# Tuning a minibinder against 3-dehydroquinate dehydratase

The target is 3-dehydroquinate dehydratase from Francisella tularensis subsp. holarctica: MDVLVINGPNLNLLGTRQPQFYGHKTLADINNDLLKIAKENNINIDFYQSNHEGQIIDKIQQTAAKIIIINPAAFTHTSVAIRDAFLAINKPFIEIHLSNIYNREEFRTKSFLSDIAYGCIFGFGPNGYTLALIEAINYINMKGE

The starting design is an 84-residue minibinder: MSEAERRALEKARELARALDKAAREENPNVESVDVEPGPKPNERDGRTRAVVTVRYEDGETAEVQGYMGDVEEFKELVLEALRQ

Computed backbone of the complex, before any changes:
């Protein structure tokens, strides 16, 4: 397993809420686009979505992936536990958000993950997933793994 | 300042010069691109971190942060992000 994509709470509803900002792409649409890119680059990719903080933590601990792509959604602003899970496994991850969280309400401007992330991509909509995968592939190829 | 911070600043300036015209050519809705060194990074691989903030003419912003191993590689990632 090369890349694991984790989607946090409520992202299973993507494409049906606030379509004027994010269009109509569902999480399944995004995952299918990412599968195509991964196949073209001979990269094994897996996808996981959960509304439950503990399940996300368990997935982070158990994965064999070389790099993680995570959209933590609201857990970005609240979860020391997810932060600590990433610190414990010592694997790189790329944090993504569809909107720029630093251009929002004050309590939404703090991330518990950004300072320890390998990279961050905020505010490019669903294309942020594609960009994160491109960077993940570059990371894997540079490390010669 | 530390050597890592100095390298981060130098790389950020190089990236800013590389993006100055290219970003607006890639996406005409871009008003400006700002590049700053990021927070002190994990120094495990010797990479320096950059924070690229794109401001669109409608007031929206977007951000890419990452470790720069190669300014041209990071520049191309930003330009790919700007393609519509």
């Amino acid at each position: 397993m090369d890349v694991l994509v984790i989607n946090g709470p409520n992202l299973n509803l993507l494409g049906t809420r606030q379509p004027q900002f994010y269009g109509h792409k569902t999480l399944a649409d995004i995952n299918n686009d990412l599968l195509k890119i991964a196949k073209e680059n001979n990269i094994n990719i897996d996808f996981y979505q959960s509304n439950h903080e503990g399940q996300i933590i368990d997935k982070i601990q158990q994965t064999a992936a070389k790099i993680i792509i995570i959209n933590p959604a609201a857990f970005t602003h609240t979860s020391v536990a997810i932060r600590d899970a990433f610190l414990a496994i010592n694997k790189p991850f790329i944090e993504i958000h569809l909107s720029n969280i630093y251009n929002r309400e004050e309590f939404r401007t703090k991330s518990f993950l950004s300072d320890i992330a390998y990279g961050c991509i905020f505010g490019f909509g669903p294309n942020g997933y594609t960009l994160a995968l491109i960077e993940a592939i570059n990371y894997i190829n540079m490390k010669g793994e | 300042m530390s050597e890592a911070e100095r390298r981060a600043l130098e790389k950020a300036r190089e990236l800013a010069r590389a993006l100055d015209k290219a970003a607006r050519e890639e996406n005409p809705n871009v008003e400006s691109v700002d590049v700053e060194p990021g927070p002190k990074p994990n120094e495990r691989d010797g990479r320096t971190r950059a924070v690229v903030t794109v401001r669109y003419e409608d007031g929206e912003t977007a951000e890419v942060q990452g470790y720069m191993g190669d300014v041209e590689e990071f520049k191309e990632l930003v330009l790919e992000a700007l393609r519509q």

The binder's third strand pairs with the target's edge strand through backbone hydrogen bonds at Cys120 and Phe122. Its second helix rests against target Phe124, Leu131 and Glu135. All structures and outcomes here are computer predictions rather than measurements, so real binding may differ.

## 1. Q65L

Q65L appears to compromise predicted binding. Binder Gln65, in the third strand, lies against target Cys120 and shares a backbone hydrogen bond with it. Leucine keeps both interactions, so the contacts do not explain the loss.

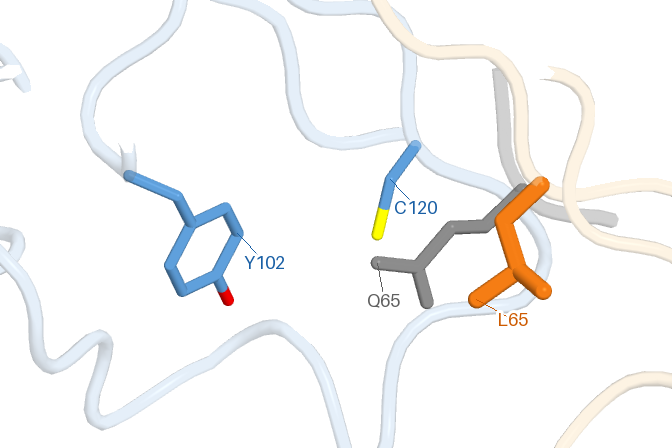
Q65L near target Tyr102 and Cys120, with the old side chain gray, the new one orange and target residues blue. Each close-up shows one of several predicted models, with close polar atoms joined by dashes; the description keeps to bonds found in a majority of the models.

## 2. E73Q

Grafting E73Q onto the running best leaves its predicted grip about the same. Glu73, in the binder's second helix, has no steady target contact, and glutamine only grazes target Asn138. The starting design stays.

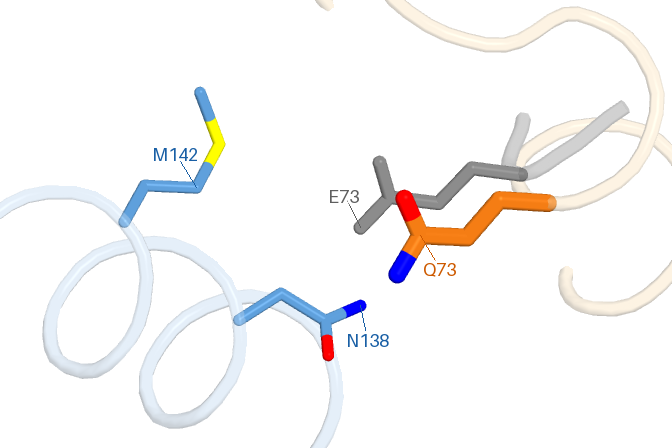
E73Q with target Asn138 and Met142.

## 3. A62N

In simulations, the A62N variant is predicted to bind less favorably than the running best. Binder Ala62, in the third strand, nestles against target Gly123 and Phe124. With asparagine, the complex cannot be modelled confidently. A larger, polar group may fit poorly here.

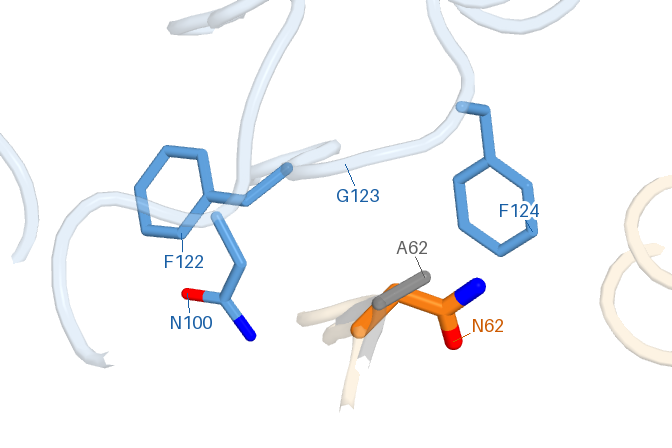
A62N with target Asn100, Phe122, Gly123 and Phe124.

## 4. A62I

A62I renders the binder much less potent in the prediction, again without a reliable placement. Isoleucine is nonpolar, so size looks like the problem it shares with asparagine.

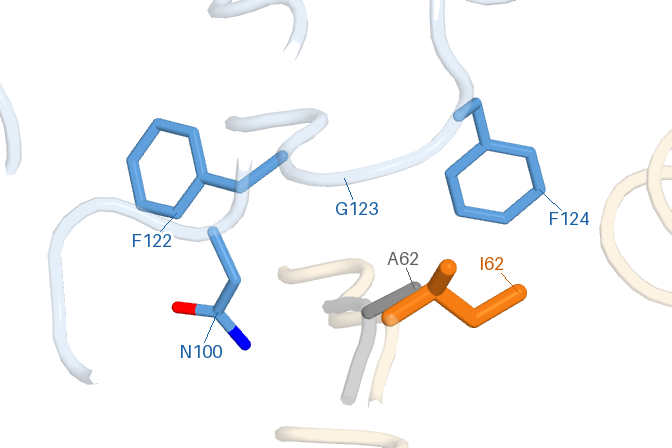
A62I beside target Asn100, Phe122, Gly123 and Phe124.

## 5. V64I

V64I appears to boost computed binding greatly. Binder Val64, in the third strand, touches target Phe124, and isoleucine does too. It keeps the branched shape that suits a strand, while its extra carbon probably fills the space by the ring better. Binder Glu73 also settles against target Asn138. This variant becomes the running best.

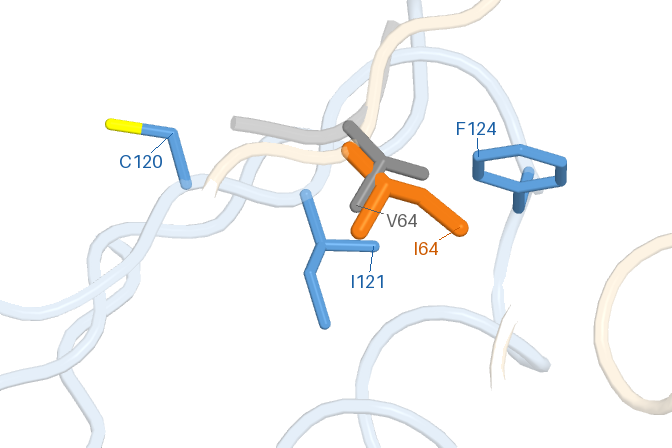
V64I with target Cys120, Ile121 and Phe124.

## 6. I64F

Adding I64F sharply loosens the predicted grip. Phenylalanine meets target Ile121 instead of Phe124, and binder Arg49 loses its hydrogen bond to the target's Tyr118 backbone. Binder Asn42 and Arg44 find new backbone partners, while binder Glu43 nears the like-charged target Asp115. The ring seems too bulky, shifting the interface. Ile64 stays.

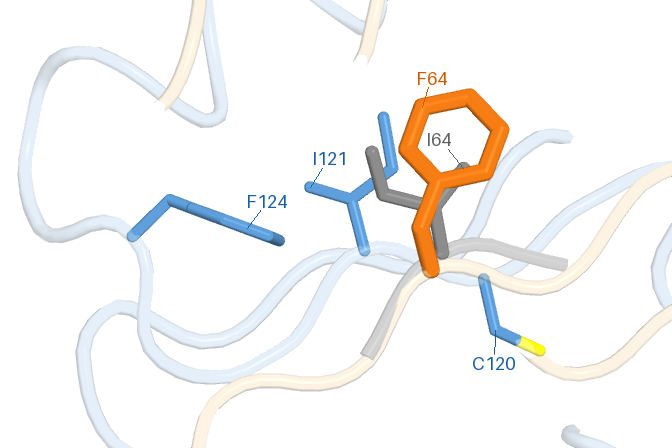
I64F with target Cys120, Ile121 and Phe124.

## 7. A81E

The A81E variant is expected to bind far less favorably than the running best. Ala81, in the binder's second helix, sits against target Phe124 and Leu131, whereas glutamate yields no trustworthy complex. A longer, charged side chain is probably hard to accommodate on this hydrophobic patch.

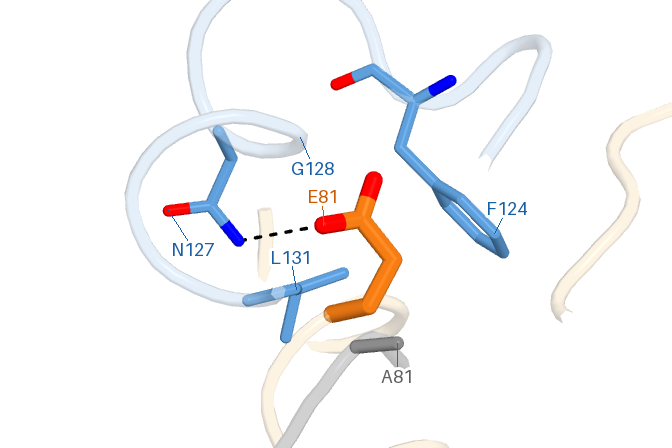
A81E with target Phe124, Asn127, Gly128 and Leu131.

## 8. E80Q

E80Q makes the binder neither more nor less potent, as modelled. Glu80, also in the second helix, leans on target Leu131, while glutamine brushes Asn127, Leu131 and Ile134. The negative charge seems dispensable, but the mutation is not kept.

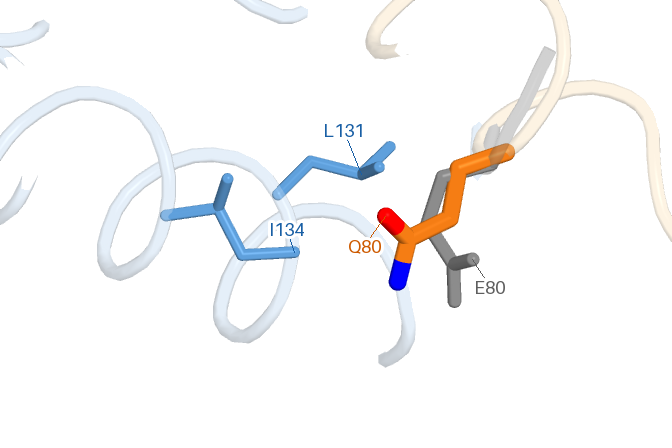
E80Q with target Leu131 and Ile134.

## 9. R49P

R49P appears to compromise modelled binding severely. Arg49, in the binder's second strand, hydrogen bonds to the backbone of target Ala117 and Tyr118. With proline, the binder's placement becomes uncertain. Proline cannot donate those bonds and tends to disrupt strands, and either could be responsible.

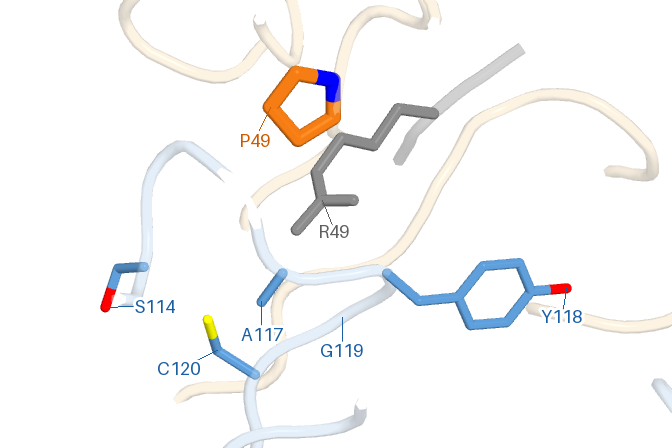
R49P with target Ser114, Ala117, Tyr118, Gly119 and Cys120.

## 10. L77F

Grafting L77F onto the running best improves its predicted grip. Binder Leu77, in the second helix, contacts target Leu131, Ile134 and Glu135. Phenylalanine reaches the same residues, plausibly covering their nonpolar surfaces more fully. Binder Glu63 gains contact with target Phe122, while binder Glu73 and Glu80 ease away from target Asn138 and Leu131, respectively. Phe77 is carried forward.

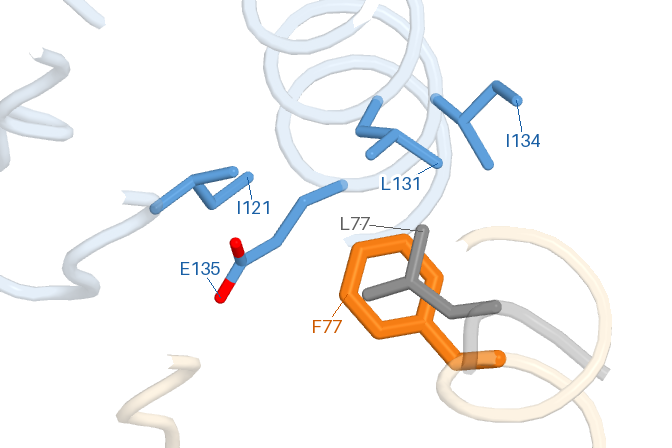
L77F with target Ile121, Leu131, Ile134 and Glu135.

## 11. A62K

In simulations, the A62K variant is predicted to bind far less favorably. Lysine still touches target Gly123 and Phe124, so the contacts alone give no reason. Together with asparagine and isoleucine, though, it suggests that this position has little room beyond alanine.

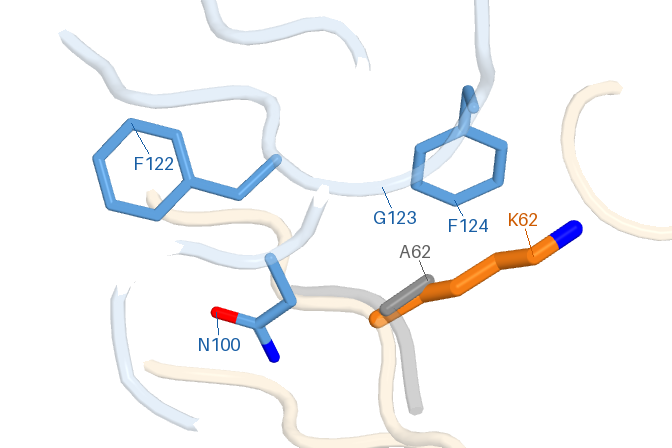
A62K with target Asn100, Phe122, Gly123 and Phe124.

## 12. F74R

F74R is predicted to render the binder more potent. Phe74, in the binder's second helix, has no lasting target contact, but arginine forms a salt bridge with target Glu135. That pairing likely outweighs the repulsion from binder Glu73, which now sits near the same glutamate. Arg74 joins the running best.

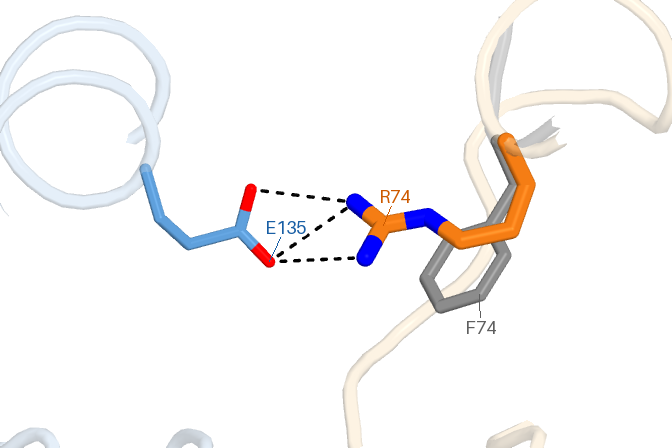
F74R with target Glu135.

## 13. E80R

E80R appears to be neutral for computed binding. Binder Glu80 now only skims target Leu131, and arginine rests against Ile134 instead. Negative, neutral and positive side chains have fared alike here, suggesting a tolerant edge position. Glu80 stays.

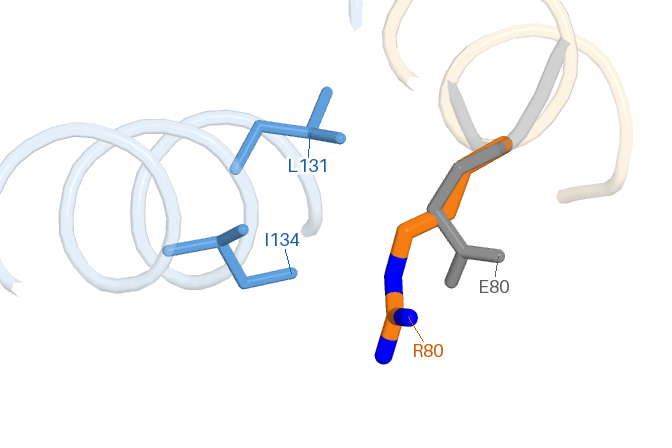
E80R with target Leu131 and Ile134.

## 14. A81L

Introducing A81L greatly loosens the modelled grip. Leucine keeps alanine's contacts with target Phe124 and Leu131 and adds Asn127, yet touching more does not help. Since glutamate also fared badly, the likely constraint is size: a larger side chain may prop the helix away from the target.

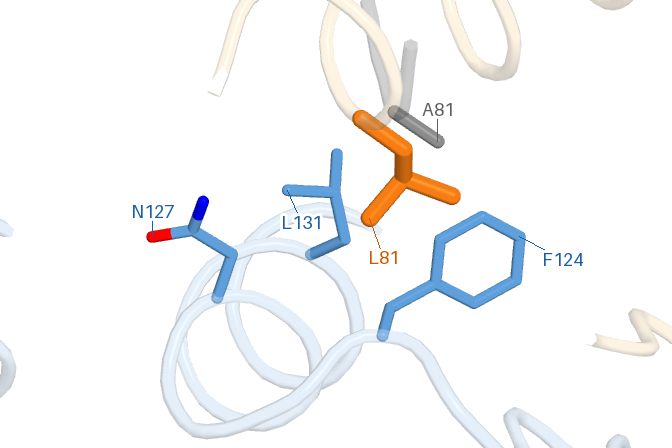
A81L with target Phe124, Asn127 and Leu131.

## 15. G66I

The G66I variant is predicted to bind more favorably than the running best. Binder Gly66, in the third strand, lightly touches target Tyr118, Gly119 and Glu135, and isoleucine grazes only Glu135. Added contact therefore does not explain the gain. Isoleucine may steady the strand better than flexible glycine, and binder Glu73 no longer crowds the like-charged Glu135. Ile66 is kept.

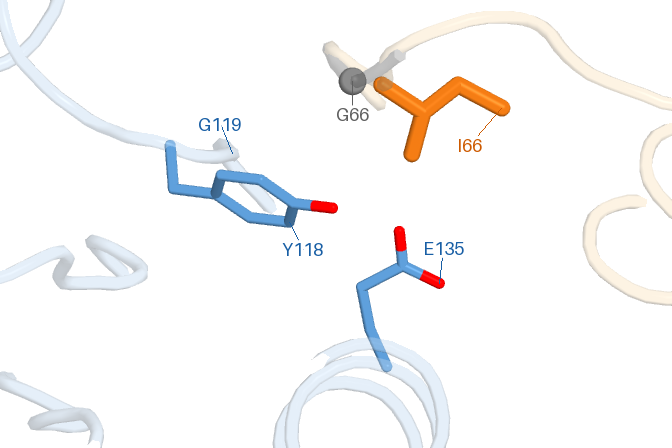
G66I with target Tyr118, Gly119 and Glu135.

## 16. Q65L

Q65L renders the binder less potent in the prediction, as it did in the starting design. Leucine again preserves the backbone bond and contact with target Cys120. Binder Asp45 gains a salt bridge to target Lys143, while binder Glu63 loses side-chain contact with target Phe122. The cause remains unclear, and Gln65 stays.

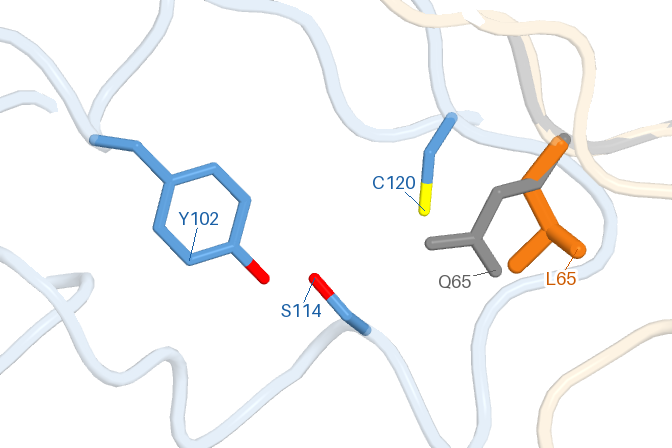
Q65L with target Tyr102, Ser114 and Cys120.

## The resulting design

The best design overall combines V64I, G66I, F74R and L77F: MSEAERRALEKARELARALDKAAREENPNVESVDVEPGPKPNERDGRTRAVVTVRYEDGETAEIQIYMGDVEERKEFVLEALRQ

It is predicted to bind far better than the start, with a confidently modelled interface.

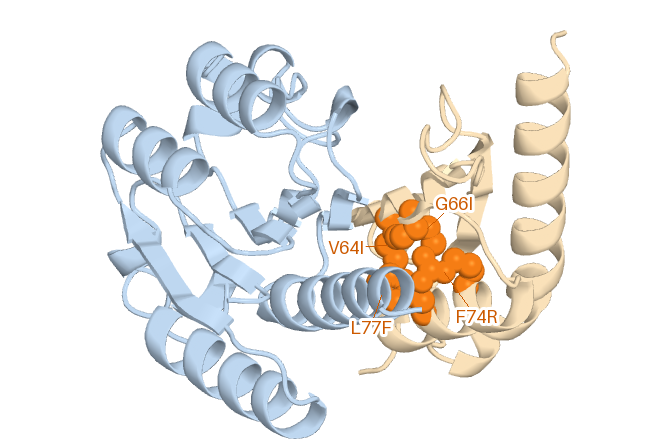
The whole final complex, with the target pale blue, the binder pale orange and side chains that differ from the start as orange spheres.

## What this target wants

The predictions favor a binder strand that pairs with the target's edge, with binder Glu63 and Gln65 making backbone bonds to target Phe122 and Cys120. Isoleucine suits binder position 64, against target Phe124, and also position 66. Binder Arg49 anchors to the target backbone at Ala117 and Tyr118.

On the binder's helix, they favor an aromatic ring at 77 over target Leu131 and Ile134, and a positive charge at 74 facing target Glu135. The swaps tried at 73 and 80 make little difference.

They disfavor proline at 49, phenylalanine at 64, leucine at 65, and every larger replacement tried for binder Ala62 and Ala81. Both alanines touch target Phe124, where a close fit seems to matter more than added bulk.